# Side-chain changes in a minibinder against a DUF4087 protein

The target is a DUF4087 domain-containing protein from Burkholderiaceae.

Target sequence: MNCRHLLRAFLVCLSIALLNSHALAQTRENRCGWLHNPTPANWWLDDKNGSWTLSTMGDKPVPGFDNLPDMTSRDWVVTNAGGHGYGCACIDMDTDKGSSTVTRVHSAKVLPLKRCKADRSLPAP

Starting binder: MLSAEERRALSEKVREVFYRLIDSKGEDESLEAFLRRIARELELSDEETEELVAFLKENPIDENAEDPDEAFASHIYAAIHQIRRRR

Structure prediction before any mutation:
């Protein structure tokens, strides 16, 4: 039995685990609030804790955002030409709390507008 | 770049200012003049004020909105939010 190889393999596995713990500092969250799309390609969610950018014109959207269903198909308030406006949604996302950014979107659900209107923790849209 | 909390606070302040000032907007005041009154109350810089006015000219509100005042207030918030967002 070669104890030196077993020790080296153990130390390498431990080092990999420590590196991955820094990557796991990102948090998976379900955030609910006002989903805004007032102009083309600009999307963000306003929830009780702040504003969370999903897409900005000229940049690539947050990974996974383009896979969401049509969030404007119902319970959507048009405020701008071209059908742009806001709605109420919950979005299942990964966030980096150090930078207050969304790093990935997993899924989303359209909510009735009244859910966000009744939520006193939310700002007005 | 605004923090997430600062962006939320902006929405609340824009609404407070808008609804306080809209009652004094008459038909003889242009939308641009009204926006400049709002910008002053929000303490926007001169540069931000010009960007807000330009934004609303390029992205006009939907005059057929079900609640036009709320749509207008929401659109002003969205404009300022986008002006302050850096790429």
């Amino acid at each position: 039995m070669n104890c030196r190889h077993l020790l080296r393999a153990f130390l390498v596995c431990l080092s990999i685990a420590l590196l991955n713990s820094h990557a796991l500092a990102q948090t998976r969250e379900n955030r609910c609030g006002w989903l805004h799309n007032p102009t083309p390609a600009n999307w963000w969610l306003d929830d009780k804790n702040g504003s969370w950018t999903l897409s900005t014109m000229g940049d690539k959207p947050v990974p996974g955002f383009d896979n969401l269903p049509d969030m404007t198909s119902r319970d959507w308030v048009v405020t701008n030409a071209g059908g742009h406006g806001y709605g109420c949604a919950c979005i299942d996302m990964d966030t980096d709390k150090g930078s207050s950014t969304v790093t990935r979107v997993h899924s989303a659900k359209v909510l009735p507008l009244k859910r966000c209107k009744a939520d006193r923790s939310l700002p007005a849209p | 770049m605004l923090s997430a909390e600062e962006r939320r606070a902006l929405s609340e302040k824009v609404r407070e200012v808008f609804y306080r000032l809209i009652d004094s907007k008459g038909e003889d005041e242009s939308l641009e003049a009204f926006l400049r009154r709002i910008a002053r109350e929000l303490e926007l810089s001169d540069e931000e004020t010009e960007e807000l006015v330009a934004f609303l000219k390029e992205n006009p509100i939907d005059e057929n909105a079900e609640d036009p005042d709320e749509a207008f207030a929401s659109h002003i918030y969205a404009a300022i939010h986008q002006i302050r967002r850096r790429r």

All structures, and all verdicts on whether a change helps, hurts or preserves binding, are computed rather than measured.

## Helix 4 and target W44

Step 1 is R85->N, and the variant is predicted to bind about as tightly as the running best, here the starting design. On binder helix 4, R85 only grazes the area around target W44, and asparagine just reaches target S51. Binder H81 gains a hydrogen bond to target D46, without evident benefit. The change is not kept.

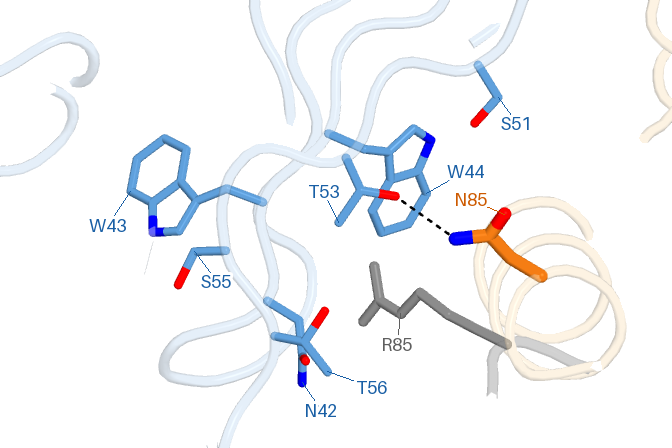
R85->N near target W44 and S51, with the old side chain gray, the new one orange and target residues blue. In every panel, a dashed line is a polar contact in that particular model; the discussion ignores those that don't recur across predictions.

With Q82->K in step 2, the binder is predicted to bind less tightly. Binder Q82 hydrogen-bonds to target T39 and rests against target W44. The lysine variant cannot be placed reliably, so a poor fit between its charge and this patch is only a guess. Q82 stays.

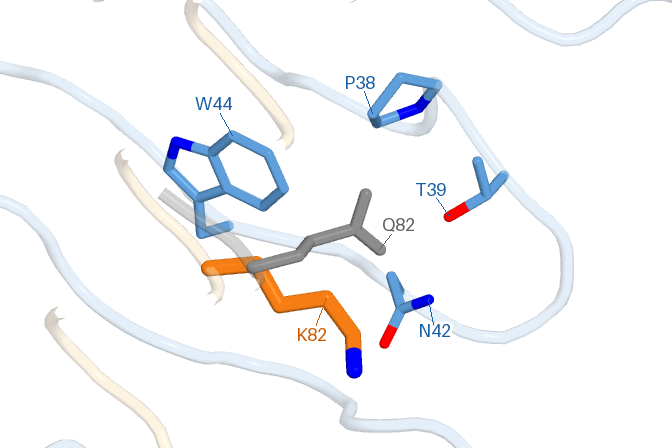
Q82->K with target P38, T39, N42 and W44.

Step 3, A78->L, weakens the modelled association and is dropped. Binder A78 sits against the rings of target P38 and W44. There is no trustworthy structure for the leucine complex, but a space that suits a methyl group plausibly cannot take a much larger side chain.

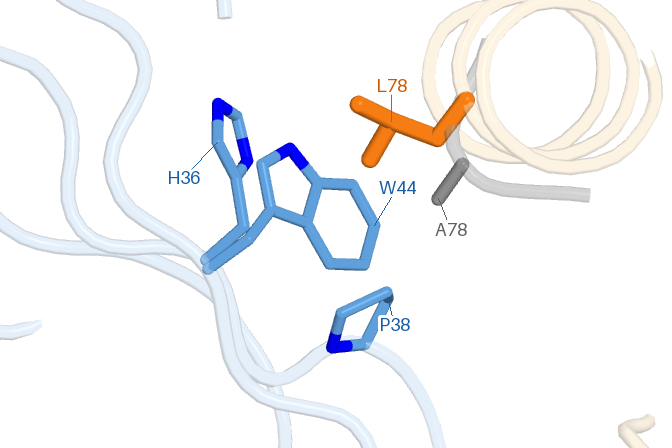
A78->L with target H36, P38 and W44.

## The loop before helix 4 and its flanking helices

In step 4, the I61->L variant is expected to bind about as tightly as the running best. Either side chain at this binder loop position only skims target T79, so moving the branch point probably matters little. I61 stays.

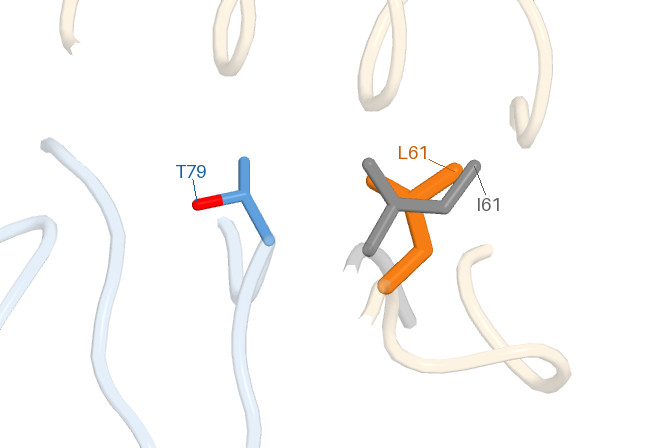
I61->L beside target T79.

With D62->A in step 5, the binder is predicted to bind far more tightly. Binder D62 lies against target V78 and makes a backbone-to-backbone hydrogen bond with target T79. Alanine keeps both and adds packing against target T79 and N80, while binder R15 gains a hydrogen bond to the target A124 backbone. Removing a carboxylate, which is costly to strip of water, may let the loops settle together. This becomes the running best.

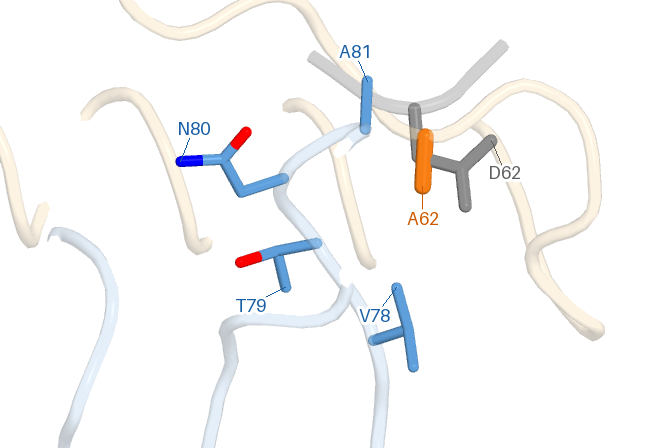
D62->A with target V78, T79, N80 and A81.

Relative to that design, S74->T in step 6 weakens the computed association. On helix 4, binder S74 touches target Y86 and hydrogen-bonds to the target P125 backbone, whereas threonine only brushes target H36 and P125. Hydrogen bonds from binder R15 and P60 to the target backbone also disappear. The extra methyl probably crowds a tight spot, and S74 stays.

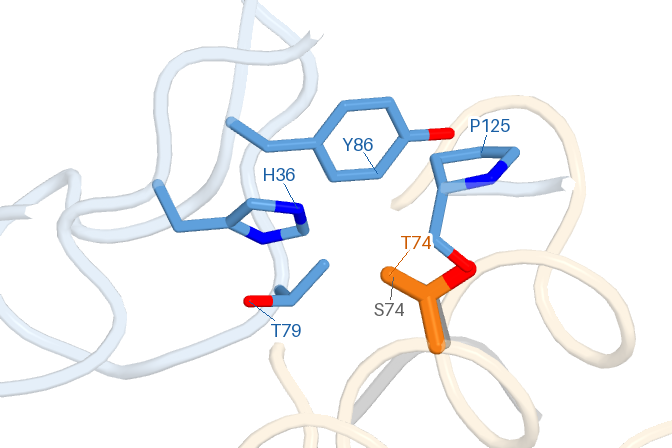
S74->T with target H36, Y86 and P125.

In step 7, the Q82->M variant is predicted to bind far more tightly than the running best. Methionine gives up glutamine's hydrogen bond to target T39, keeps contact with target W44 and adds target N42. Elsewhere, binder S11 meets target P123 while some other contacts lapse. A nonpolar side chain likely suits the tryptophan ring better than an amide does. M82 is carried forward with A62.

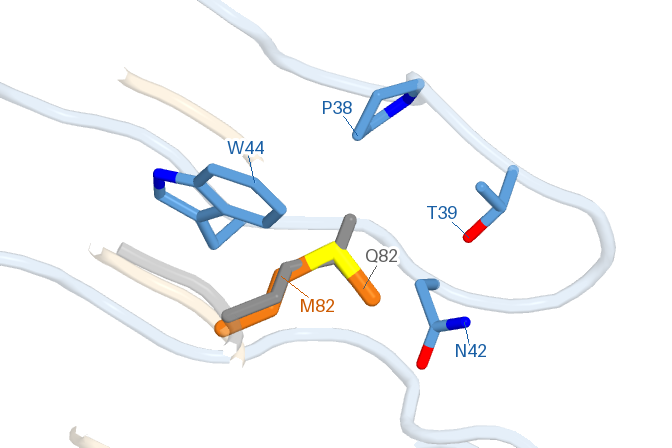
Q82->M with target T39, N42 and W44.

With F55->H in step 8, the binder is expected to bind far less tightly. F55, on binder helix 3, leans on target T39, which the smaller, more polar histidine hardly reaches. Binder N59 also loses its hydrogen bond to target N80, and binder R8 and S11 leave target P123. New hydrogen bonds to the target backbone apparently cannot make up for these losses, so F55 stays.

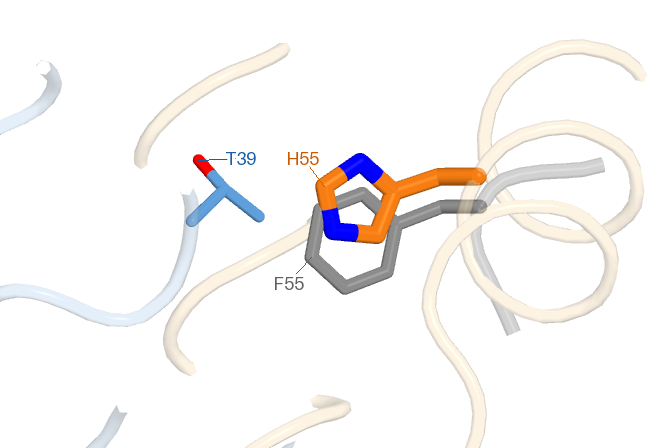
F55->H beside target T39.

## The N-terminal region and the loop proline

Step 9, M1->Y, weakens the predicted association and is dropped. Binder M1 has no stable partner, and tyrosine only grazes target S100. Binder R7 loses a hydrogen bond to the target G50 backbone and binder S11 leaves target P123, so the cost may be indirect.

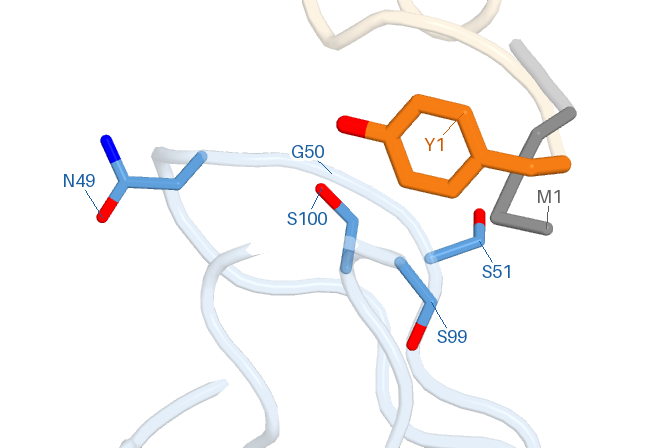
M1->Y with target G50, S51 and S100.

In step 10, the P60->L variant is computed to bind far less tightly than the running best. Both residues make only glancing contact around target T79 and N80, which does not explain so large an effect. Proline's ring may hold the binder loop in shape, and with it the overall docking: with leucine, binder A4 loses target N49, and binder R8 and S11 lose target P123. P60 stays.

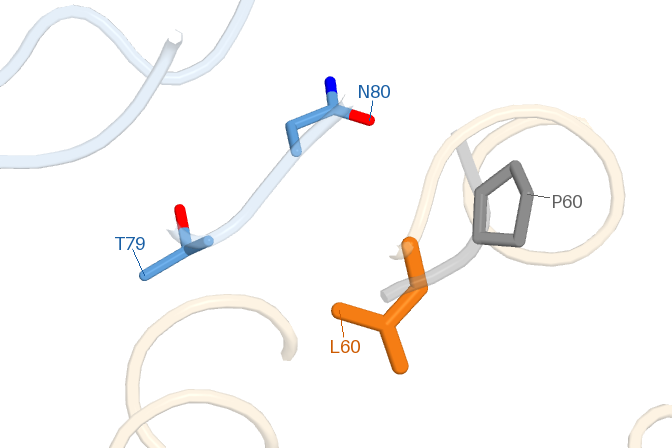
P60->L with target T79 and N80.

With R7->V in step 11, the binder is predicted to bind more tightly. On helix 1, binder R7 forms a salt bridge with target D46 and hydrogen-bonds to the backbone of target D47 and G50. Valine trades these for packing against target D46 and P123, and binder R8 gains a hydrogen bond to the target L122 backbone. Arginine's polar bonds may not repay the cost of desolvating and ordering its long side chain. V7 joins the running best.

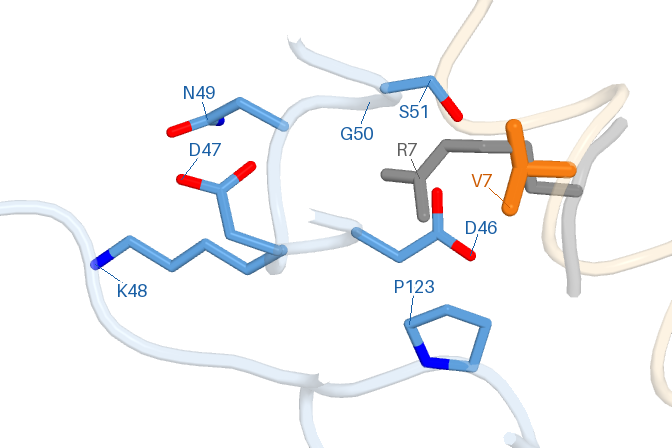
R7->V with target D46, D47, G50 and P123.

## Helix faces and the interface rim

Step 12, M82->I, leaves the modelled association about the same. Isoleucine meets target N42 and W44 just as methionine does, suggesting that nonpolar character matters more here than exact shape. M82 stays.

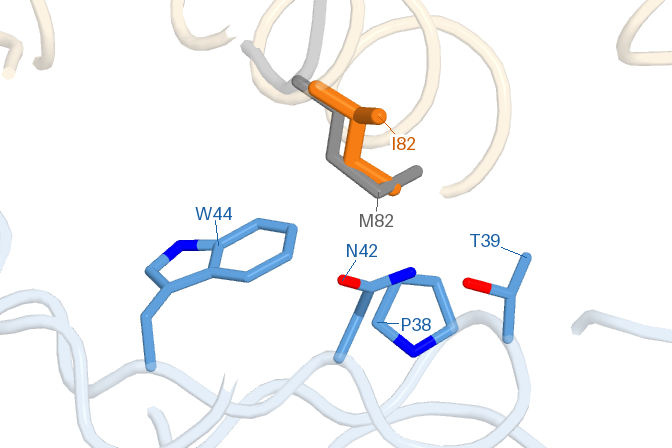
M82->I with target N42 and W44.

In step 13, the A65->Y variant is predicted to bind about as tightly as the running best. In the binder loop, A65 is only marginally in reach of target V78, and tyrosine finds no lasting partner, probably facing solvent. Contacts elsewhere shift both ways, and A65 stays.

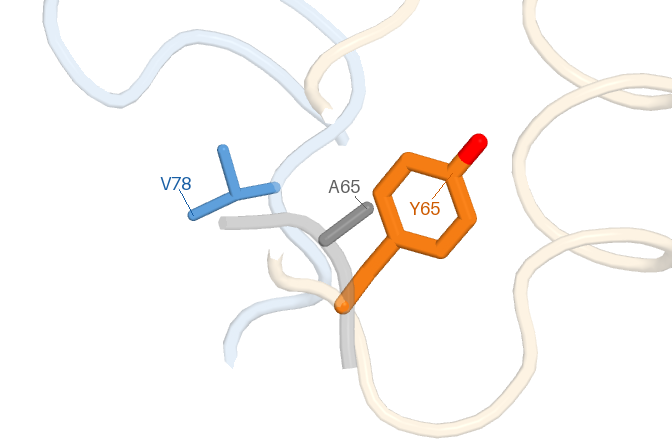
A65->Y beside target V78.

With S11->M in step 14, the binder is expected to bind less tightly. On helix 1, binder S11 hydrogen-bonds to the target A124 backbone. Methionine spreads across target P123, A124 and P125 but loses that bond. Binder R8 also loses its bond to target L122, and binder Y77 its contact with target P125. The added bulk seems to unseat the target's C-terminal tail, so S11 stays.

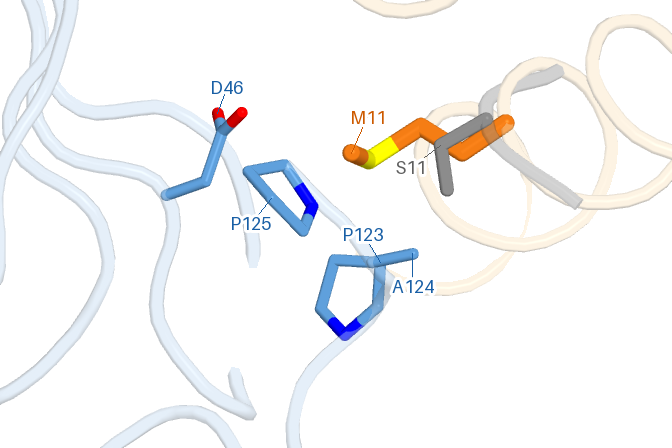
S11->M with target P123, A124 and P125.

Step 15, R85->E, has no clear effect on the computed association and is not kept. Arginine's faint contacts around target W44 vanish, and glutamate makes no persistent ones. Positive, neutral and negative side chains fare alike, which suggests that binder position 85 is peripheral.

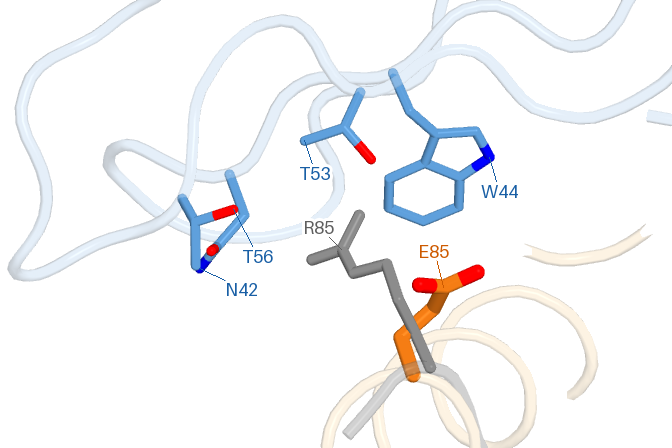
R85->E with target N42, W44, T53 and T56.

In step 16, the I61->Q variant is predicted to bind about as tightly as the running best. Glutamine reaches beyond target T79 to N80 and A81, but only lightly. Binder N59 and A62 lose their contacts with target N80 while others form, perhaps in compensation. I61 stays.

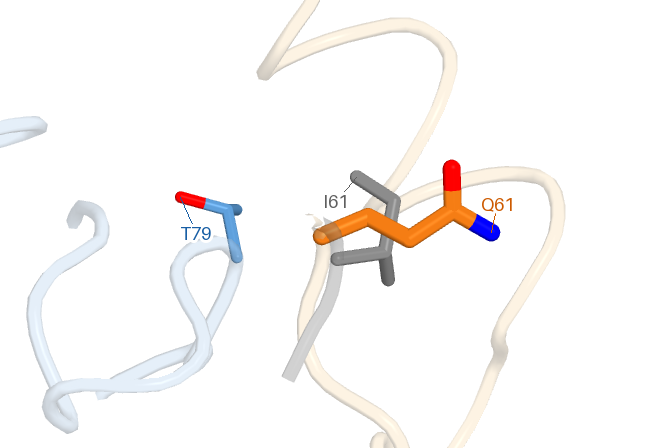
I61->Q beside target T79.

With R15->S in step 17, the binder is expected to bind about as tightly as before. On helix 1, binder R15 rests against target A124, which serine scarcely reaches. That contact may be worth little, or a new salt bridge between binder E70 and target K117 may offset its loss. R15 stays.

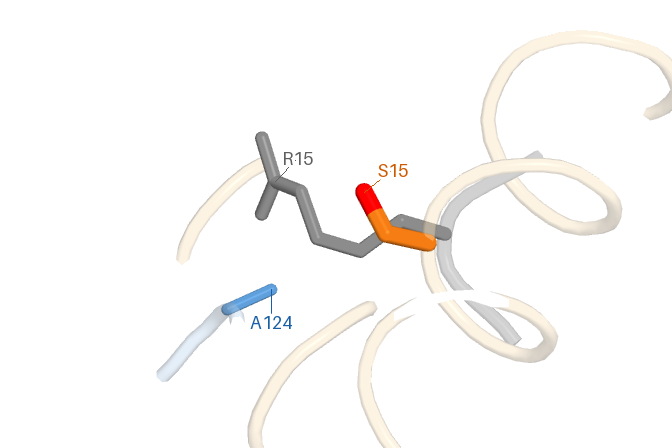
R15->S beside target A124.

Step 18, S74->A, leaves the predicted association about the same and is not kept. Alanine holds the contact with target Y86 but cannot make serine's hydrogen bond to target P125. That bond therefore looks dispensable, which supports bulk as the problem with threonine.

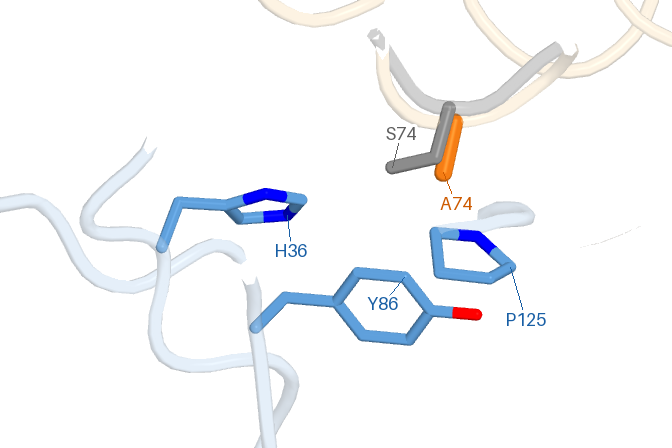
S74->A with target H36, Y86 and P125.

## What the target wants from a binder

The best design overall carries R7->V, D62->A and Q82->M, and is predicted to bind far more tightly than the start, with a confidently modelled interface.

Its sequence: MLSAEEVRALSEKVREVFYRLIDSKGEDESLEAFLRRIARELELSDEETEELVAFLKENPIAENAEDPDEAFASHIYAAIHMIRRRR

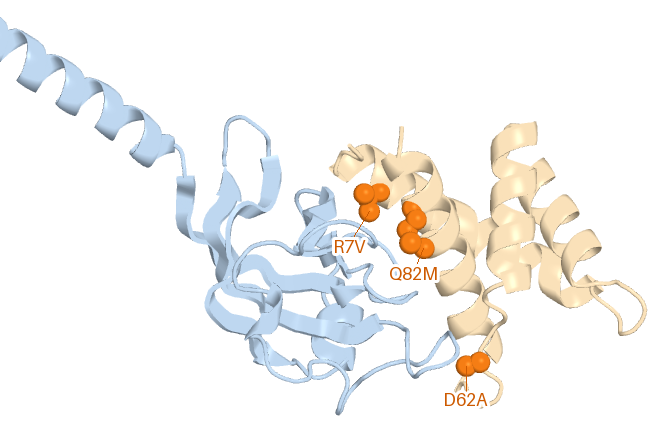
The whole final complex, with the target pale blue, the binder pale orange and side chains that differ from the start as orange spheres.

The predictions favor a close fit of binder helix 4 against target P38, W44 and Y86. That means nonpolar methionine or isoleucine at 82 rather than glutamine or lysine, alanine rather than leucine at 78, and serine or alanine rather than threonine at 74. Binder Y77 and H81 hydrogen-bond to target D46 and W44 respectively, though neither is varied here.

Against the target loop from V78 to A81, they favor alanine over aspartate at binder position 62, with its backbone paired to target T79. Binder P60 and, against target T39, binder F55 are worth preserving, since the replacement tried at each carries a large predicted cost.

Along the target's C-terminal tail, they favor compact valine at binder position 7 and small, polar serine rather than methionine at 11, with binder R8 and S11 bonding to the target backbone. Tyrosine at binder position 1 is best avoided, while positions 15, 61, 65 and 85 tolerate the changes tried without a predicted gain.